Scientist: Let's start with the two sequences. The target is a putative LppA-like lipoprotein from Marihabitans asiaticum, possibly one domain of it: MRRAALVMMLCLIAACGQTTDGKDGAMEPKQELESRPRAAELHERYLAAMNDLQTQLSSQVPGVSFDQDPAPETEAGCQAPFDGLGGVSRSYLGGASTDDFDHSRWPQVEQVAEAVMRQHGFTADKVVIADDADYHKVSWFDEYGSDFSVSAEVRVASSIVGACALP
The binder is a 71-residue minibinder, and this starting design is our first template: SILELIQDLLFALQLYPSEDVFDEVEEAIEEIEEILEENPDSEEYSDWIRDQFTFLQLAYDYFKDKYRRRQ

The predicted pose of the binder on its target:
């Protein structure tokens, strides 16, 4: 079941690419990377977005706050079709909120997150991954495919999986 | 998939840290490591997936250490 769903997801991406006379509208991967902001600029954008999310959640959602410890980040190579072109991608964890989460407040968390995502350009797509009484997860995407996810279970947590960019 | 498992474990370290969760994540890391080592040429396990696994190991150490300092 999961493998079939993953294959369908990948096929849908390929099918979208197949259905356009978009050679002019679908850049070569190297050209796309050259047109993107550089990795350092994207890094600054991701940190600003994540800090803003933590600040706004702490100020607007009772019982949700974040400590100041820097969470891990790492630099990696890129996924296809951008692999092997000298690009990098970065992954970020936002750290966890400090107190147990009251799930009746998820609508407030989602509303605050939506506003932060809009402010920082994560407006190209939104996917609700889980919306259960005791577990929520949503991903927002920017125009480069950067994935900013917010999740809530015992705590509220977030991550960014950054897009490929040239150094 | 292994990528989905890695991503779930990264969130688990943040969402509900505890000694039991760290033990479970450590066991999962060992299992993932064995799978990746046994399949060094598999196209299913791309370099990017291997980098995400490295990130998981880094995050595991970080959140475990942070939790233990606060006990």
């Amino acid at each position: 079941m999961r493998r079939a769903a993953l294959v369908m997801m990948l096929c849908l991406i390929a099918a979208c690419g197949q259905t356009t006379d978009g050679k002019d509208g679908a850049m070569e991967p190297k050209q796309e990377l050259e047109s993107r902001p550089r990795a350092a600029e994207l890094h600054e954008r991701y940190l600003a977005a994540m800090n803003d999310l933590q600040t706004q959640l702490s100020s607007q959602v009772p019982g949700v706050s974040f400590d100041q410890d820097p969470a891990p980040e790492t630099e990696a190579g890129c996924q296809a079709p951008f692999d092997g072109l000298g690009g990098v991608s970065r992954s970020y964890l936002g750290g966890a909120s400090t107190d147990d989460f009251d799930h009746s407040r998820w609508p407030q968390v989602e509303q605050v997150a939506e506003a932060v995502m809009r402010q920082h350009g994560f407006t190209a797509d939104k996917v609700v991954i889980a919306d259960d009484a005791d577990y929520h997860k949503v991903s927002w995407f920017d125009e480069y495919g950067s994935d900013f996810s917010v999740s809530a279970e015992v705590r509220v947590a977030s991550s960014i999986v950054g897009a490929c960019a040239l150094p | 998939s292994i990528l989905e498992l890695i991503q779930d474990l990264l969130f688990a370290l943040q969402l509900y840290p505890s000694e039991d969760v760290f033990d479970e994540v450590e066991e999962a890391i060992e299992e993932i490591e064995e799978i990746l080592e046994e399949n060094p040429d598999s196209e299913e396990y791309s370099d990017w997936i291997r980098d995400q696994f490295t990130f998981l190991q880094l995050a595991y150490d970080y959140f475990k250490d942070k939790y233990r300092r606060r006990q």
Where do they meet?

Colleague: Everything here, structures and outcomes alike, comes from computer prediction, not from the bench. In the model, binder helices 1 and 3 lie across target strands and nearby loops. From helix 1, F11, Q14 and L15 reach target residues such as L93, S151 and A157, and Y16 follows in the loop beside the target's E153 and V154. From helix 3, W48, D51, Q52, F55, Y62 and F63 cover a stretch from the target's P70 to Q79, plus S91 and L93. Further along, K66 and R70 face the target's acidic D67 and D69.

Scientist: Trial 1 makes two substitutions, E4S and Y62A, both on the binder. What happens?

Colleague: Together they are predicted to impair binding, so the template stays. E4, in helix 1, has no steady contact with the target. Y62, in helix 3, hydrogen-bonds through its side chain to the backbone of the target's P70 and lies against A71 and P72. Alanine has neither the ring nor the hydroxyl, and the model no longer places the binder confidently. Losing Y62 is the likelier cause, though the pair was not separated.

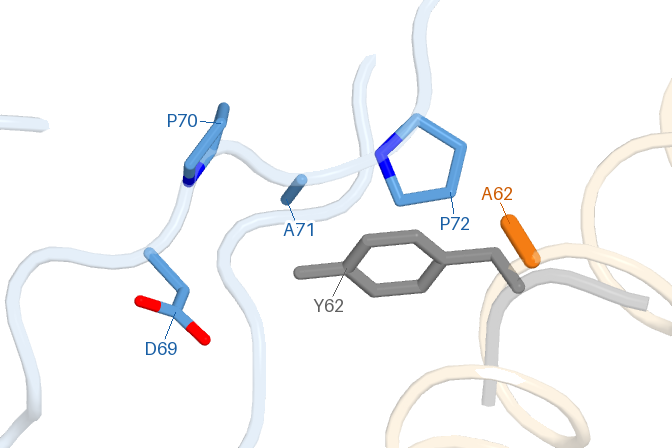
Close-up of Y62A, with the old side chain in gray, the new one in orange and the target's D69, P70, A71 and P72 in blue. In every panel, a dashed line is a polar contact in that particular model; the text counts only contacts that most of the models share.

Scientist: Trial 2 is W48Y, in helix 3. Does a different aromatic matter there?

Colleague: It is predicted to improve binding, and the design with Y48 becomes the template. W48 touches the target's C78, Q79 and V161; Y48 touches A76 and Q79 instead. Elsewhere, the binder's L58 gains a contact with the target's P72. The list of contacts hardly grows, so it doesn't fully explain the gain. Perhaps the smaller ring is simply easier to fit here.

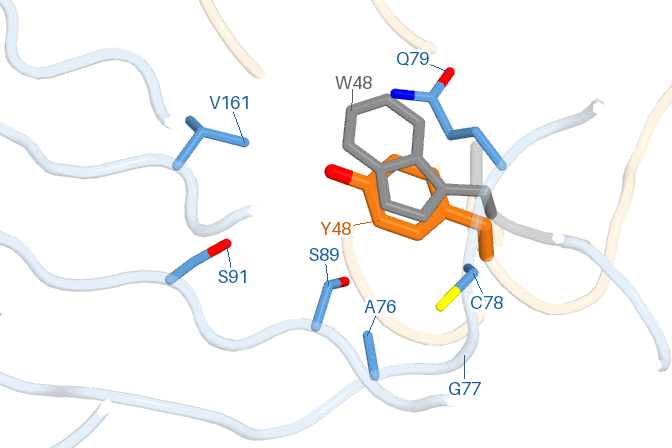
Close-up of W48Y beside the target's A76, G77, C78, Q79, S89, S91 and V161.

Scientist: Trial 3 puts a charge at the end of helix 1, with L15E. How does it fare?

Colleague: Predicted affinity is lower, and the template is kept. L15 sits against the target's S151, A152, E153 and A157, while its backbone pairs with that of V154 and R155. E15 stays close and even hydrogen-bonds to S151 and to the backbone of E153, V154 and R155. But neighboring L10 loses L93, and F11 trades K137 and S149 for Y135. A likely reason is that the new negative charge lies beside the target's own E153.

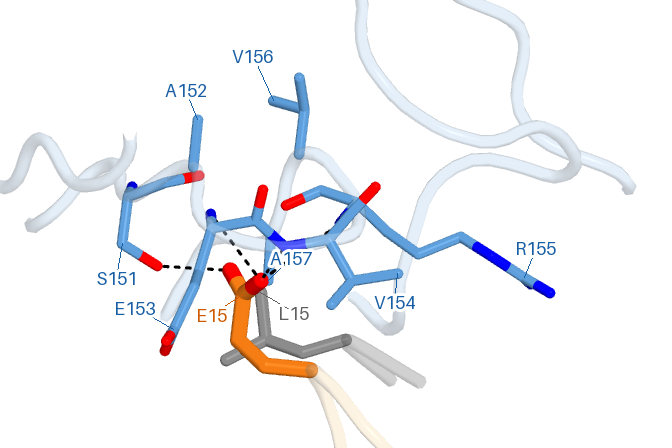
Close-up of L15E beside the target's S151, A152, E153, V154, R155, V156 and A157.

Scientist: Trial 4 is Q14H, one position back in the same helix.

Colleague: A large predicted loss; the template doesn't change. Q14 rests against the target's L93 and A157, and its side chain hydrogen-bonds to the backbone of G95. With H14 the model finds no placement it trusts, so there are no new contacts to compare. Histidine is polar too, but its ring has a different shape from glutamine's slim amide, which may be why it cannot stand in.

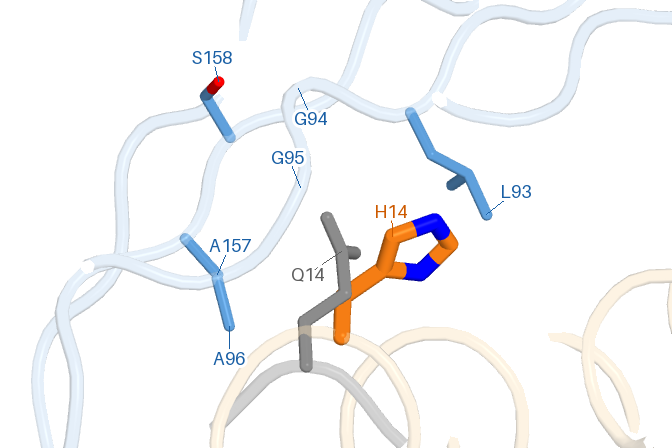
Close-up of Q14H, laid onto the earlier design's pose, with the target's L93, G94, G95, A96, A157 and S158.

Scientist: Trial 5 changes two helix 3 residues at once, F63L and K66I.

Colleague: The pair is expected to hurt badly, and the template stands. F63 fills a space against the target's P72, L93 and G95. K66 forms a salt bridge with D67 and lies along D69. Leucine is still greasy but lacks the flat ring, and isoleucine has no charge to offer two aspartates. The predicted complex loses its confident arrangement. Either change could contribute, and this trial can't divide the blame.

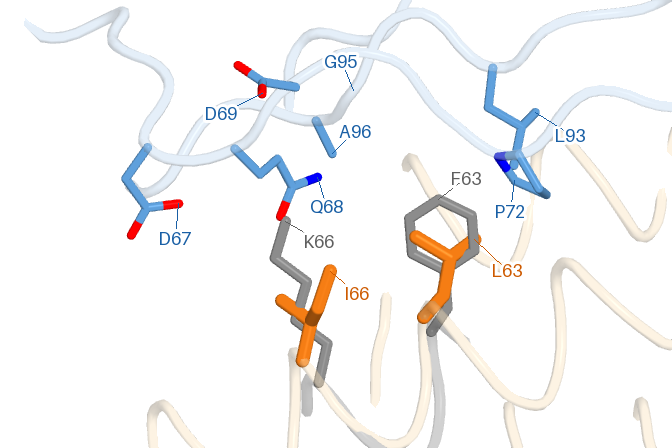
Close-up of F63L and K66I beside the target's D67, Q68, D69, P72, L93, G95 and A96.

Scientist: Trial 6 swaps an aromatic for a long, charged side chain in helix 1: F11R.

Colleague: Binding is predicted to be worse, so F11 stays in the template. F11 covers the target's K137, S149, S151, A157, S158 and S159. R11 gives up that patch for Y135 and a salt bridge with E153. Around it, Q14 switches its hydrogen bond from the backbone of G95 to that of S158, and L15 drops A152 and A157. The new salt bridge apparently doesn't repay the lost ring, and a positive charge is an awkward guest near the target's K137.

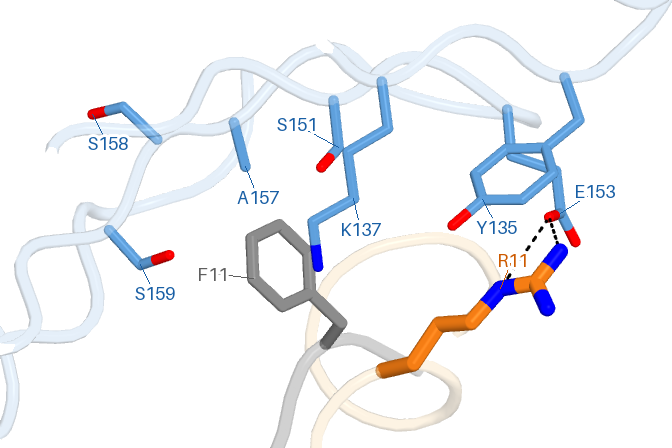
Close-up of F11R beside the target's Y135, K137, S151, E153, A157, S158 and S159.

Scientist: Trial 7 goes back to helix 3 with Q52D and F63A.

Colleague: Predicted affinity is much lower, and the template is unchanged. Q52 hydrogen-bonds to the target's S91, while F63 sits against P72, L93 and G95. Aspartate is shorter and charged; alanine removes nearly all of the phenylalanine side chain. No dependable interface is predicted for the double variant. The missing bulk at 63 is a reasonable suspect, but Q52D came with it and may share the cost.

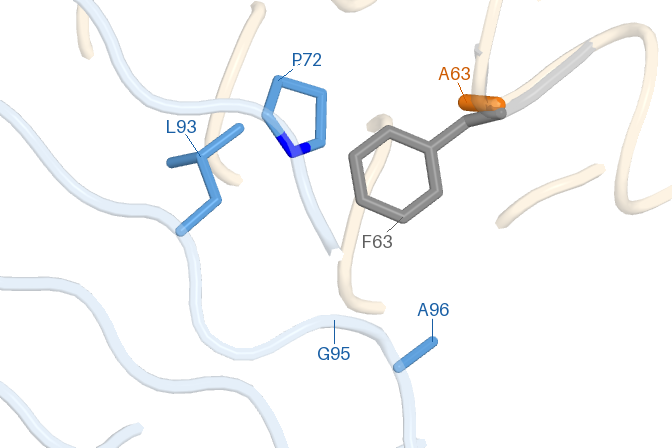
Close-up of F63A, laid onto the earlier design's pose, with the target's P72, L93, G95 and A96.

Scientist: Trial 8 returns to position 14 with Q14E. Glutamate is almost the same shape as glutamine.

Colleague: Even so, the substitution is predicted to impair binding severely, and the template keeps Q14. The glutamine's contacts with L93 and A157, and its hydrogen bond to the backbone of G95, have no confident counterpart in the variant. Since size barely changes, the added negative charge is the natural suspect. Set beside Q14H, this suggests the position wants both glutamine's shape and its neutrality.

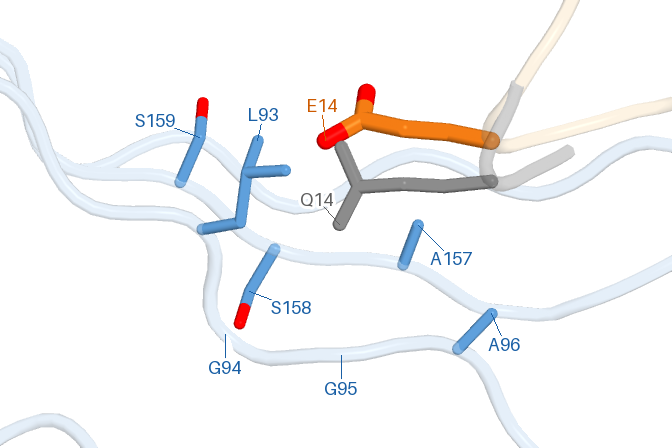
Close-up of Q14E beside the target's L93, G94, G95, A96, A157, S158 and S159.

Scientist: Trial 9 pairs L15Y in helix 1 with F63Q in helix 3.

Colleague: A heavy predicted loss, leaving the template as it is. L15 touches the target's S151, A152, E153 and A157, and F63 touches P72, L93 and G95. One substitution adds a bulky ring where a compact side chain sat; the other replaces a ring with a polar amide. The model can't settle the binder on the site. Both are plausible culprits, and nothing in this trial separates them.

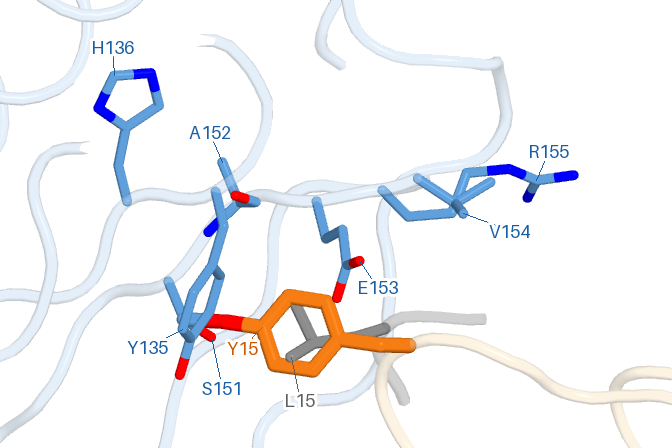
Close-up of L15Y beside the target's Y135, H136, S151, A152, E153, V154 and R155.

Scientist: Trial 10 is L3M, near the start of helix 1.

Colleague: It is expected to hurt, so L3 remains in the template. The contacts give little explanation. L3 only grazes the target's Q79, and M3 has no steady contact at all. Farther along the helix, L15 loses its touch on E153. Both side chains are hydrophobic and similar in size, so I'd leave the cause open.

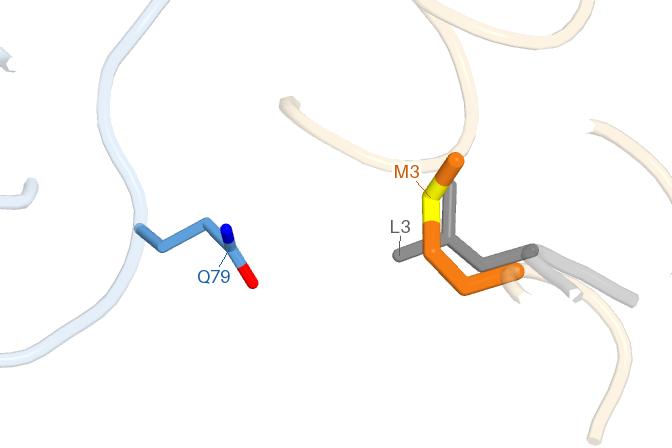
Close-up of L3M beside the target's Q79.

Scientist: Trial 11 is L15I. Same atoms, different branching?

Colleague: Yes, and predicted affinity is still lower; the template keeps its leucine. I15 holds on to S151, E153 and A157 and to the backbone pairing with V154 and R155. It gains Y135 but loses A152. Its neighbors loosen too: L10 leaves L93, and F11 leaves S149 and A157. Isoleucine is just as greasy, so the shape of the side chain probably matters here.

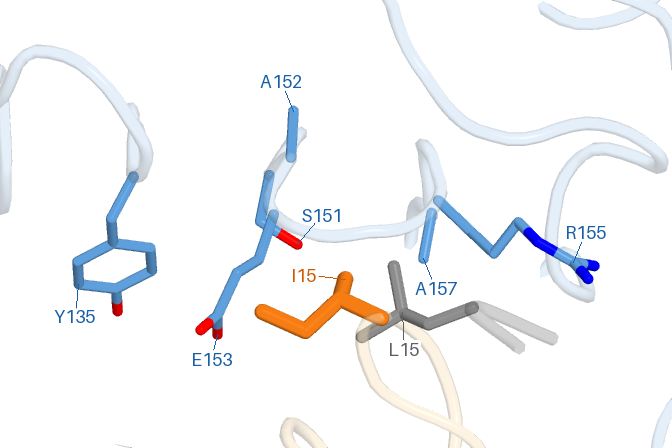
Close-up of L15I beside the target's Y135, S151, A152, E153, R155 and A157.

Scientist: Trial 12 puts new charges in helix 3, with F63K and K66E.

Colleague: The predicted loss is large, and the template holds. F63 gives up its ring against P72, L93 and G95 for a flexible charged chain. K66, which bridges to the target's D67, becomes an acid facing D67 and D69. Like charges repel, so E66 looks poorly suited, but K63 may be as costly. The model offers no trustworthy interface to examine.

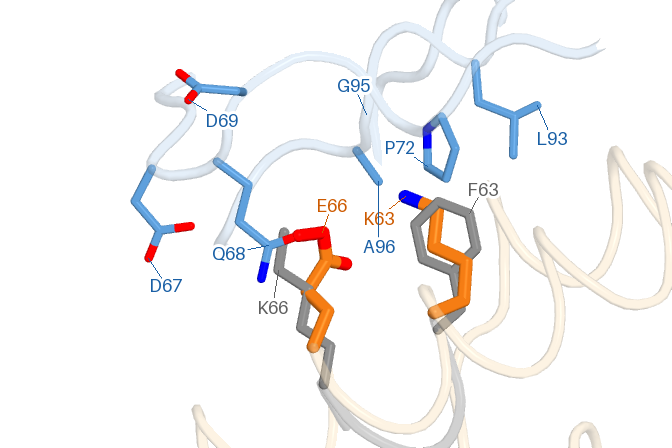
Close-up of F63K and K66E beside the target's D67, Q68, D69, P72, L93, G95 and A96.

Scientist: Trial 13 introduces two asparagines, L15N in helix 1 and D51N in helix 3.

Colleague: Together they are predicted to impair binding strongly, so neither enters the template. L15 loses a hydrophobic side chain that meets A152 and A157, among others. D51 sits against the target's A76, and its side chain hydrogen-bonds to the backbone of G77; asparagine is similar in size but uncharged. No confident arrangement survives. A polar group at 15 may be part of the problem, but D51N can't be cleared.

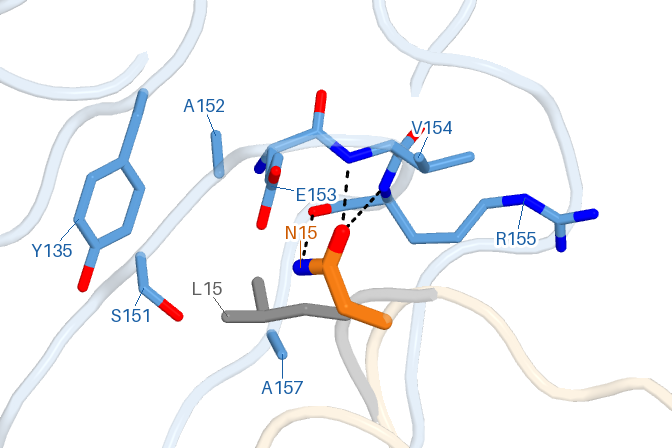
Close-up of L15N beside the target's Y135, S151, A152, E153, V154, R155 and A157.

Scientist: Trial 14 combines P17M, in the loop after helix 1, with F55L in helix 3.

Colleague: Predicted binding is about the same, and the template isn't replaced. M17 touches the target's A96, where P17 made only a fleeting contact with R155. L55 keeps P72, E73 and T74 but loses S91 and L93, and F63 lets go of P72 and L93. Meanwhile Y16 gains a hydrogen bond to E153. Gains and losses may offset each other, though the two substitutions can't be scored apart.

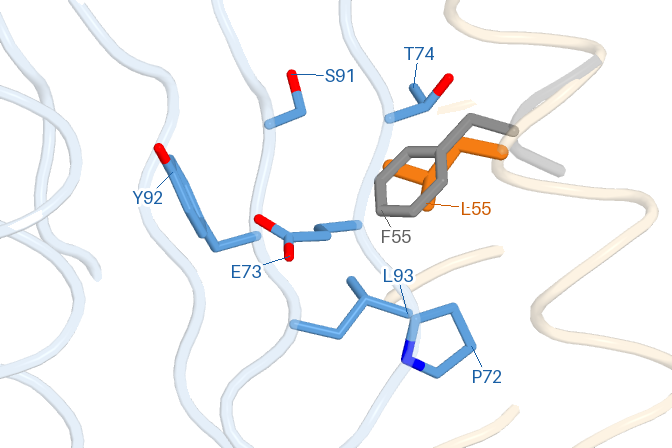
Close-up of F55L beside the target's P72, E73, T74, S91, Y92 and L93.

Scientist: Trial 15 tests L15Y by itself, without the change at 63.

Colleague: Alone, it is still predicted to weaken binding greatly, and the template keeps L15. The leucine's contacts with S151, A152, E153 and A157 have no reliable replacement. Tyrosine is probably too bulky for this spot. This also informs trial 9: L15Y is enough to cause a large predicted loss, so what F63Q adds remains unknown.

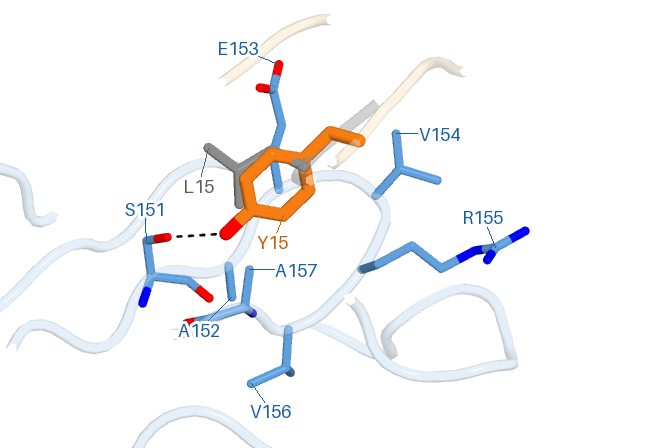
Close-up of L15Y beside the target's S151, A152, E153, V154, R155, V156 and A157.

Scientist: Trial 16 makes Y16R, in the loop, and I49V, in helix 3.

Colleague: A large predicted gain, and the design with R16 and V49 becomes the template. Y16 lies against the target's E153 and V154. R16 stays on E153 and adds a salt bridge to it, a sensible match of opposite charges. P17 now touches R155, and the binder's R70 no longer sits close to that like-charged residue, while L58 loses P72. Position 49 has no steady contact before or after. That points toward R16, but I49V was never tested apart.

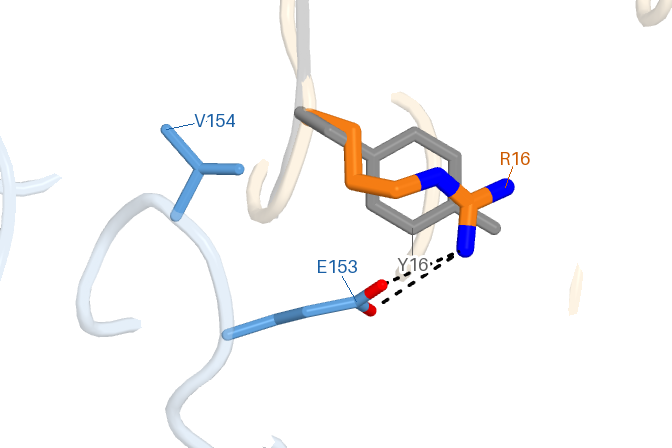
Close-up of Y16R beside the target's E153 and V154.

Scientist: Trial 17 is K66D, this time with F63 left alone.

Colleague: Predicted affinity is lower, so K66 stays in the template. The lysine forms salt bridges with the target's D67 and D69; D66 instead brings a negative charge close to D69. Q14 also loses its contact with G95. Repulsion between like charges is the simplest reading, and here no second substitution confuses it.

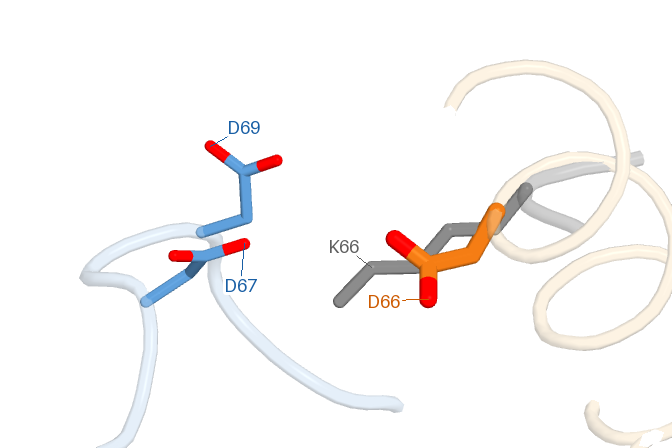
Close-up of K66D beside the target's D67 and D69.

Scientist: So which design ends up on top?

Colleague: The template from trial 16, which is the starting design plus W48Y, Y16R and I49V. It is predicted to bind far better than the start, with a confident modelled interface: SILELIQDLLFALQLRPSEDVFDEVEEAIEEIEEILEENPDSEEYSDYVRDQFTFLQLAYDYFKDKYRRRQ

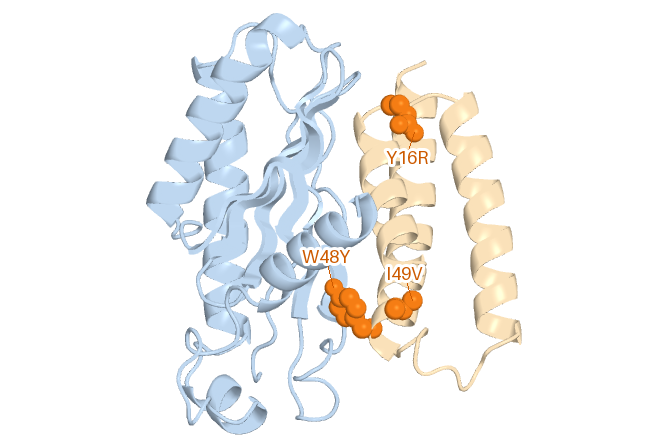
The whole final complex, with the target in pale blue, the binder in pale orange and the side chains that differ from the start as orange spheres.

Scientist: What does this target want from a binder, then?

Colleague: The predictions favor a compact hydrophobic side chain at 15, specifically leucine: isoleucine, glutamate and tyrosine each lose on their own. Position 14 favors glutamine's neutral amide, and 11 favors an aromatic ring over arginine. At 48, tyrosine is preferred to tryptophan.

Scientist: And the charged positions?

Colleague: Match the target's acids with bases. Lysine at 66 suits D67 and D69, and arginine at 16 probably suits E153, though its gain came with I49V. Avoid acids at 66 and 15.

Scientist: Which lessons are less certain?

Colleague: Keeping the aromatics at 62 and 63 looks wise, but they were only changed alongside other residues. F55 seems more tolerant, with the same caveat. Whether any of these designs truly binds is still unknown.